# Fitting an antibody to a charged patch on a PEP-utilizing enzyme

A surface made of loops and long, charged side chains poses an awkward chemical problem. Its polar groups are well solvated, so a binder must replace the water it displaces with accurately placed partners, while finding enough nonpolar surface to pack against. The site studied here, on a PEP-utilizing enzyme from Rhodococcus pyridinivorans, was of this kind, and the binder was an antibody Fv.

Target sequence: MNSNEVNSTMSGNWRVASPGEVRGRAVVVRSQVDLARVTPGSVLVATQTDVNYAAQMLTAAAVLTEDGGRYSHAAIFCRENAIPCMVGIEGLLDAVTDGAEIVVSTGNRTLEIREVQA

Starting Fv: VH: QVQLQESGPGLVAPSQSLSITCTVSGFSITNTFMNWVRQPPGKGLEWLGMIFNEIILDYNSALKSRLSISKDNSKSQVFLKMNSLHTDDTARYYCARETKHGFEYWGQGTTLTVSS VL: DIVLTQSPASLSASVGETVTITCRASGNIKNDLAWYQQKQGKSPQLLVYSASKLADGVPSRFSGSGSGTQYSLKINSLQPEDFGSYYCQHSHIATITFGGGTKLEIK

Modelled complex:
């Protein structure tokens, strides 16, 4: 049926900072330019976040980070604002291509990554 | 004043179940990470699990099949249940309030002895 | 799970000495490490969080350092109230572990 779509699944003992089950387009943020691409429904993907991310995090459907424990900016901010969030996802930026569709399950601690091959 | 106090049965026979209650005052547990930690006599600290709510809930990997953590926000109480007890479960059991700095507030603990 | 290995398991020191306790993680914990002090018969107390930040009220003679898999707690100019047990703890992943502890005794 869909011969051009590649699906992969990540799972792990990641910290759930704020629960949620969402689907959205990944925006991999490596610089300020990338933050401009975060829109409502985006899944914000980054190594870590700081105060400069706050406006975009409020609009995102979910926030995922490679770094972080209970004290990370992402974990605290998302918990306080009820934004679905998992942190400490080792290998996240290597696994997620910008623009891919991601199904985020905090209940299962899984990411389903759906990409279209060129 | 932040206070945490554990209460439990003290002595339990092997193969039975344990229920320990942590009663808190001075803060709301509704949006608080609450943790359970035990310490066998003369030994180190062992984390048992954490509850934030029914969804954000984690257990010690080796013990998770025997553990259940729950809470009642209106009573300011957190509960630890452990099934299938054996003598190695003899320990002092603590509850702790987690803040952004870590396990910043601890109860004084309650001793459980598992003996026939 | 991530295993924390503390060393030494015990040490003796005199008031005024400087001691260092180490904690090695089985995987990179990216500074998600805390140190606790437990005096005889008492509950643990938080000393250091995020590897190097002192909790409120902790004297400046305590310092934490390290990164990756290697972390240390240093106590300068030991005071009588510093004797007791010390534990490292990571919070990097959902399952938390403590190190085995270090007992610091007066010589």
């Amino acid at each position: 049926m869909n011969s051009n779509e590649v699906n992969s699944t990540m799972s792990g003992n990641w910290r759930v900072a704020s629960p949620g089950e969402v689907r959205g387009r990944a925006v991999v943020v490596r610089s300020q330019v990338d933050l401009a691409r975060v829109t409502p429904g985006s899944v914000l993907v980054a190594t870590q976040t700081d105060v400069n991310y706050a406006a975009q995090m409020l609009t995102a459907a979910a926030v995922l980070t490679e770094d972080g424990g209970r004290y990370s900016h992402a974990a605290i901010f998302c918990r306080e604002n009820a934004i679905p969030c998992m942190v400490g996802i080792e290998g996240l930026l290597d696994a997620v291509t910008d623009g891919a569709e991601i199904v985020v399950s905090t209940g299962n601690r899984t990411l389903e990554i759906r990409e279209v091959q060129a | 004043q932040v206070q945490l106090q554990e209460s439990g049965p003290g002595l339990v026979a092997p193969s039975q179940s344990l229920s320990i209650t942590c009663t808190v005052s001075g803060f709301s547990i509704t949006n608080t990470f609450m943790n359970w930690v035990r310490q066998p006599p003369g030994k180190g600290l062992e984390w048992l699990g954490m509850i934030f709510n029914e969804i954000i809930l984690d257990y010690n990997s080796a013990l998770k099949s025997r553990l259940s953590i729950s809470k009642d926000n209106s009573k300011s109480q957190v509960f630890l249940k452990m099934n299938s007890l054996h003598t190695d479960d003899t320990a002092r059991y603590y509850c702790a309030r987690e803040t952004k700095h870590g396990f910043e507030y601890w109860g004084q603990g309650t001793t459980l002895t598992v003996s026939s | 799970d991530i295993v924390l290995t503390q060393s030494p398991a015990s040490l003796s020191a005199s008031v005024g000495e400087t001691v260092t306790i180490t904690c090695r993680a089985s995987g990179n914990i990216k500074n998600d490490l805390a140190w606790y002090q437990q005096k005889q018969g008492k509950s643990p107390q938080l000393l250091v969080y995020s590897a190097s930040k002192l909790a409120d009220g902790v004297p400046s003679r305590f310092s934490g350092s390290g990164s990756g898999t290697q972390y240390s707690l240093k106590i300068n100019s030991l005071q009588p109230e510093d004797f007791g047990s010390y534990y490292c703890q990571h919070s990097h992943i959902a399952t938390i572990t403590f190190g085995g502890g270090t007992k610091l005794e007066i010589k």

Every structure and every effect on binding described here was computed, not measured. HC and LC mark the antibody's heavy and light chains, and residues without a chain label belong to the target. Numbering runs sequentially along each chain shown.

In the starting model, HC F33 and HC F52 lay against target R79, while HC I55 and HC I56 covered the stretch from V16 to P19. HC D58 formed a salt bridge with R109, HC E98 formed one with R70, and HC K100 rested on Y71. LC K30 paired with D67, and CDR-L3 ran alongside N13 and R15. Each step mutated the parent, meaning the best design up to that point.

## 1. LC S91Y and LC I93Y

The CDR-L3 mutations LC S91Y and LC I93Y were together predicted to be beneficial. LC Y91 kept the backbone hydrogen bond that serine had made with R15. LC Y93 still packed against N13, but exchanged its backbone bond with R15 for a hydrogen bond to E90, something an isoleucine side chain cannot offer. R15 also gained a salt bridge from LC D32 and a backbone hydrogen bond from LC H92. This richer polar network may explain the gain, though neither tyrosine was tested alone. Both were carried forward.

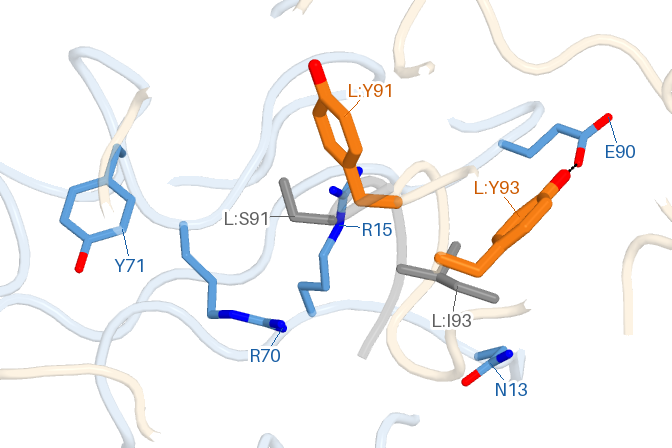
LC S91Y and LC I93Y, with old side chains in gray, new ones in orange, and target N13, R15, R70, Y71 and E90 in blue. Each close-up shows one of several predicted models, with close polar atoms joined by dashes; the text follows the consensus of the predictions, so the two can differ.

## 2. LC A94V

LC A94V ranked far lower than the parent and was discarded. The alanine had sat against N13, with their backbones hydrogen bonded, whereas the valine variant could not be placed reliably on the target. Backbone pairing requires close approach, so a plausible inference is that the branched side chain did not fit.

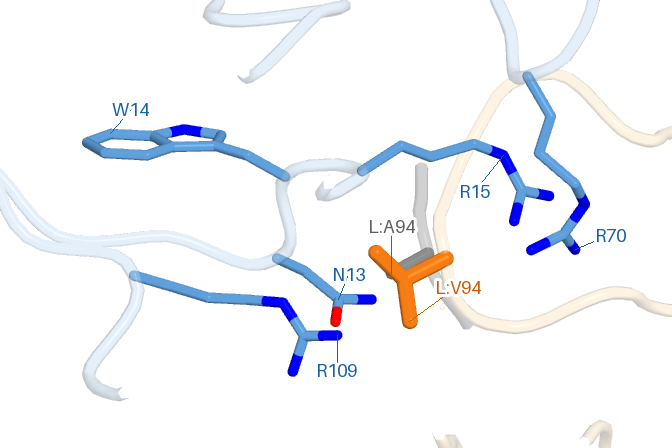
LC A94V, shown with target N13, W14, R15, R70 and R109.

## 3. LC H92R

With LC H92R, predicted affinity increased. The histidine had made a backbone hydrogen bond with R15, and the arginine instead bonded to the backbone of E66. Elsewhere, HC D58 gained a salt bridge with R70, while LC D32 lost its bridge with R15. Arginine's length and hydrogen-bond donors suit reaching a backbone carbonyl, although the benefit could also have come from the wider rearrangement. This variant became the parent.

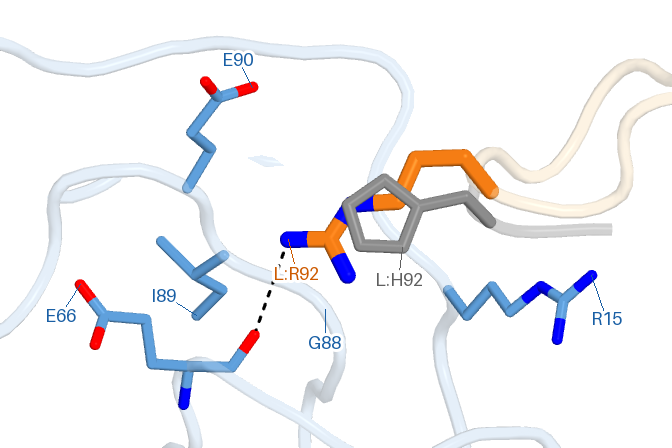
LC H92R, shown with target R15, E66, G88, I89 and E90.

## 4. HC I56L

HC I56L, in CDR-H2, was predicted to be neutral and was not kept. In this parent the isoleucine only grazed V16, A17 and R79, and leucine settled more firmly on V16. HC E98 gained packing on Y71, but HC M50 and HC D58 lost their contacts with R70, and LC R92 lost its bond to E66. Either the gains and losses cancelled, or these contacts mattered little.

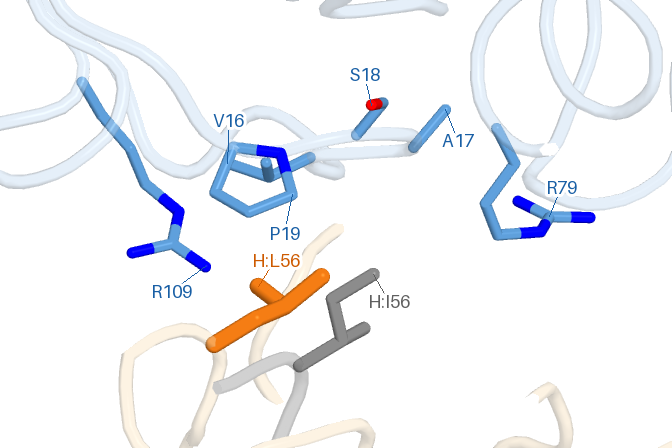
HC I56L, shown with target V16 through P19, R79 and R109.

## 5. HC K100E and LC A94V

The calculation strongly disfavored HC K100E combined with LC A94V, so the parent stood. HC K100 had packed on Y71, and LC A94 had held N13 and made a backbone hydrogen bond with R70. No trustworthy complex emerged for the variant. Valine alone had done the same in step 2, so this result said little about the glutamate.

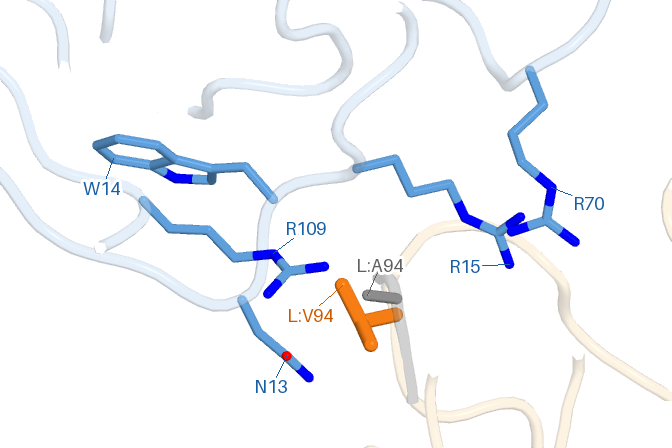
LC A94V in the double mutant, with target N13, W14, R15, R70 and R109.

## 6. HC T99N and LC Y91R

The pair HC T99N and LC Y91R underperformed in silico and was dropped. In CDR-H3, asparagine merely brushed Y71, as threonine had. LC R91 lost the tyrosine's backbone hydrogen bond with R15 and made only glancing contact with Y71. HC E98 gained packing on R70 and Y71, while HC D58 lost its bridge with R70. An added positive charge may have been unwelcome near the target's arginines, but the two mutations were not separated.

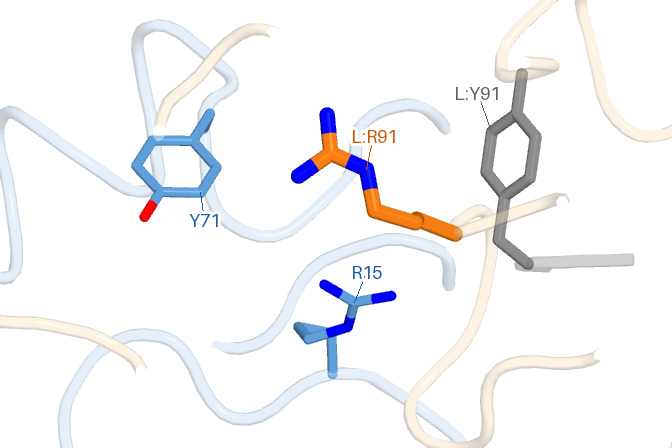
LC Y91R, shown with target R15 and Y71.

## 7. HC F52W

Predicted affinity decreased sharply with HC F52W, and the parent was retained. This CDR-H2 phenylalanine had lain against R79, whose flat guanidinium group and aliphatic stem make good partners for a ring. With tryptophan, the model found no convincing binding arrangement. Aromatic character was preserved, which suggests that ring size or shape was the difficulty.

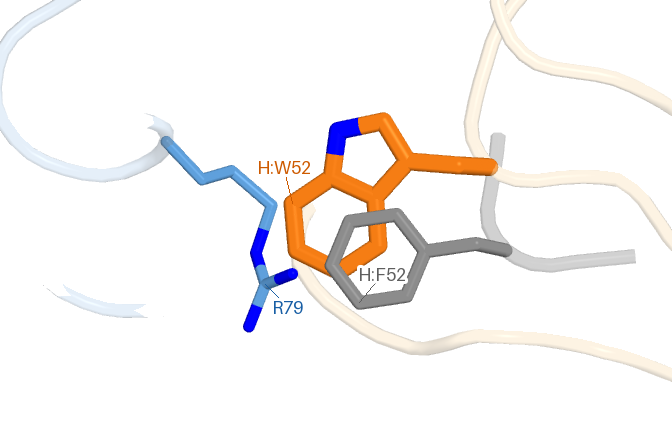
HC F52W, shown with target R79.

## 8. HC N31Y and LC R92E

HC N31Y with LC R92E ranked far below the parent, and neither was adopted. In CDR-H1, the asparagine had skimmed Y71, and the tyrosine found no consistent partner. LC E92 gave up arginine's bond to the E66 backbone for a backbone hydrogen bond with R15, and HC I56 gained packing on V16. Reversing the charge near E66 and E90 could have introduced repulsion, though a cost from the tyrosine could not be excluded.

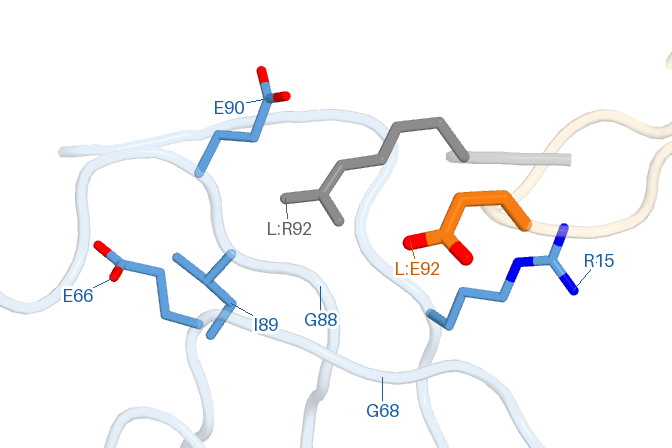
LC R92E, shown with target R15, E66, G68 and G88 through E90.

## 9. HC F52W and LC R92K

Combining HC F52W with LC R92K was predicted to be strongly deleterious, leaving the parent unchanged. This time the tryptophan could be modelled, and it packed on R79 as phenylalanine had. The lysine kept the positive charge but lost the hydrogen bond, only just reaching R15 and E66, and HC D58 lost its bridge with R70. Given step 7, tryptophan could account for the drop by itself, so lysine's share remained unknown.

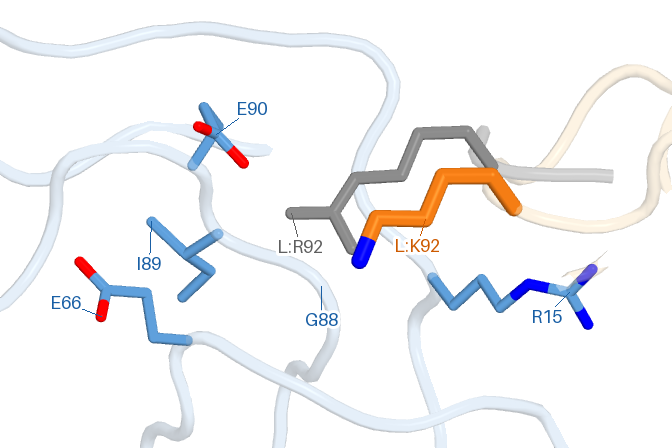
LC R92K, shown with target R15, E66, G88, I89 and E90.

## 10. HC I56W and HC D58E

The CDR-H2 pair HC I56W and HC D58E underperformed by a wide margin in silico and was set aside. The parent's isoleucine had made light contacts, while its aspartate bridged R70 and R109. The variant's placement was too uncertain to read new contacts from. Both mutations enlarged a side chain, so crowding or a displaced carboxylate were possible causes.

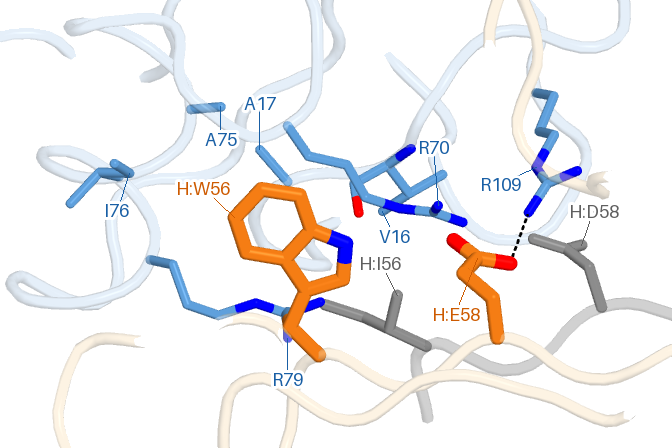
HC I56W and HC D58E, shown with target V16, A17, R70, A75, I76, R79 and R109.

## 11. HC M50F

HC M50F, also in CDR-H2, was disfavored by the calculation, so methionine stayed. Both side chains packed on R70, but with phenylalanine HC D58 lost its bridge to that arginine. The same bridge had vanished without a net penalty in step 4, so the contacts did not fully explain the result. A rigid ring may adapt to R70 less well than a flexible methionine.

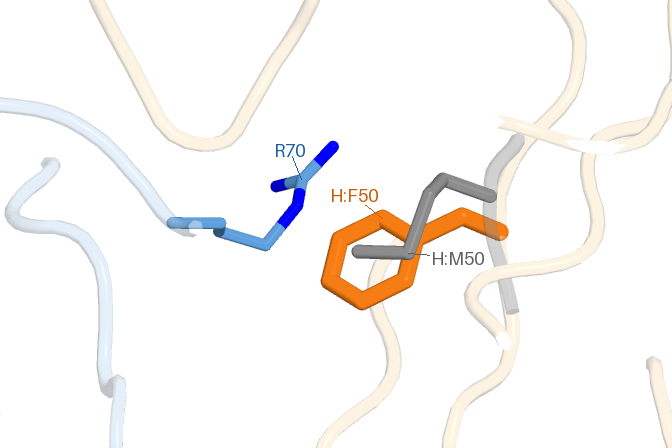
HC M50F, shown with target R70.

## 12. HC F33W, HC I56Y, HC D58N and LC Y93R

Together, HC F33W, HC I56Y, HC D58N and LC Y93R greatly decreased predicted affinity, and none was kept. In the parent, HC F33 packed on R70, Y71 and R79, HC I56 lightly touched the V16 region, HC D58 paired with R70 and R109, and LC Y93 engaged N13 and E90. The variant yielded no dependable model of the complex. Added bulk, a lost acid and a new positive charge were all plausible liabilities, and none could be singled out.

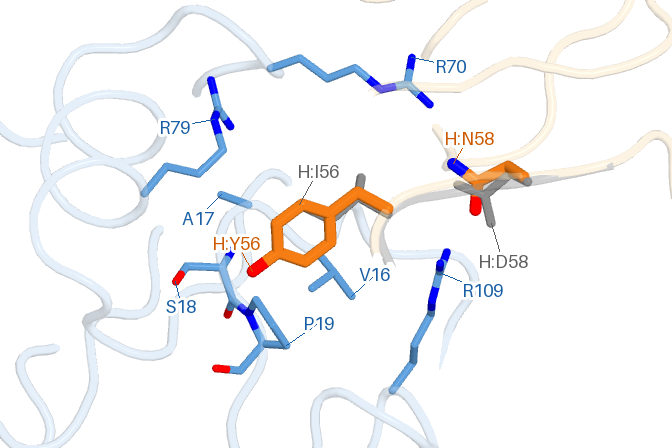
HC I56Y and HC D58N, with the variant laid onto the parent's pose, beside target V16 through P19, R70, R79 and R109.

## 13. HC K100E

On its own, HC K100E ranked about level with the parent and did not replace it. Glutamate packed on Y71 as lysine had, suggesting that this CDR-H3 contact relied on the methylene groups they share more than on charge. HC I56 gained packing on V16, while HC M50 and HC D58 lost their contacts with R70. The result reinforced valine as the likely cause of the drop in step 5.

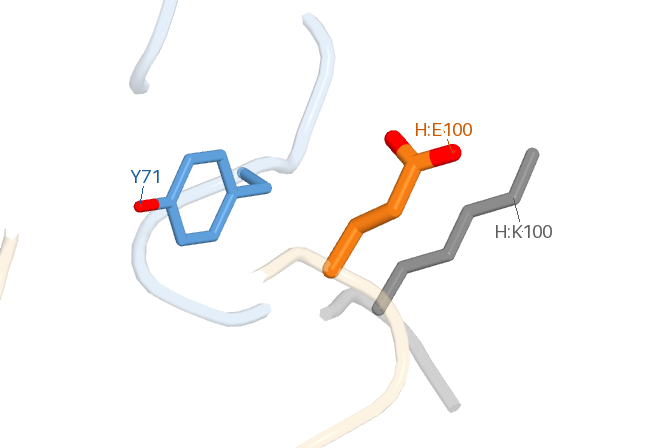
HC K100E, shown with target Y71.

## 14. HC I55E, HC I56L, HC K100E and LC I96E

The combination of HC I55E, HC I56L, HC K100E and LC I96E outperformed the parent in silico, and all were carried forward. HC E55 preserved the packing on P19, HC L56 firmed up contact with V16, and HC E100 stayed on Y71. The clearest change was in CDR-L3, where LC I96 had scarcely reached R70 and LC E96 formed salt bridges with both R15 and R70. HC E98 gained packing on Y71 as HC F33 lost it, and HC M50 and HC D58 again let go of R70.

HC I56L and HC K100E had each been neutral alone, which makes the new salt bridges an attractive explanation. However, neither LC I96E nor HC I55E was isolated, and the more negative overall charge may also have helped.

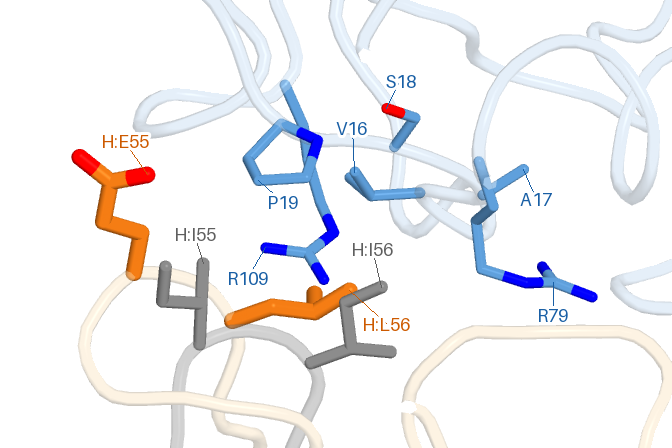
HC I55E and HC I56L, shown with target V16 through P19, R79 and R109.

## The resulting design

Step 14 gave the best design overall, which ranked far higher than the start in silico. It carried HC I55E, I56L and K100E with LC S91Y, H92R, I93Y and I96E, and its interface was predicted with moderate confidence.

Final Fv: VH: QVQLQESGPGLVAPSQSLSITCTVSGFSITNTFMNWVRQPPGKGLEWLGMIFNEELLDYNSALKSRLSISKDNSKSQVFLKMNSLHTDDTARYYCARETEHGFEYWGQGTTLTVSS VL: DIVLTQSPASLSASVGETVTITCRASGNIKNDLAWYQQKQGKSPQLLVYSASKLADGVPSRFSGSGSGTQYSLKINSLQPEDFGSYYCQHYRYATETFGGGTKLEIK

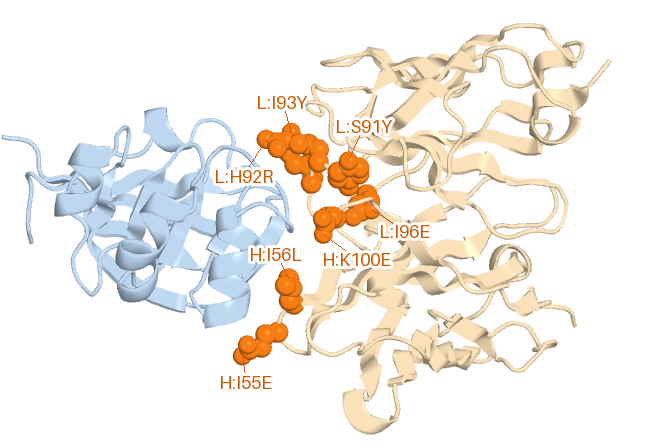
The final complex, with the target in pale blue, the binder in pale orange, and side chains that differ from the start as orange spheres.

## What this target wants from a binder

The predictions favored carboxylates facing the target's arginines: HC E98 and LC E96 for R15 and R70, and HC D58 for R109. Phenylalanines supplied the accompanying packing, HC F33 on R70 and R79 and HC F52 on R79. HC 55, 56 and 100 appeared more permissive, accepting medium-sized side chains that could rest on P19, V16 and Y71, respectively.

In CDR-L3, the favored arrangement held N13 closely through LC Y93, a small LC A94 and a hydrogen-bonding LC T95, while LC Y91 made a backbone bond with R15. Arginine was preferred to histidine at LC 92, although its bond to E66 was not among the final contacts.

The calculations argued most directly against extra bulk at LC 94, HC 52 and HC 50. With less certainty, because these mutations came in groups, they also disfavored arginine at LC 91 or 93, glutamate at LC 92, large aromatics at HC 56 and replacement of HC D58.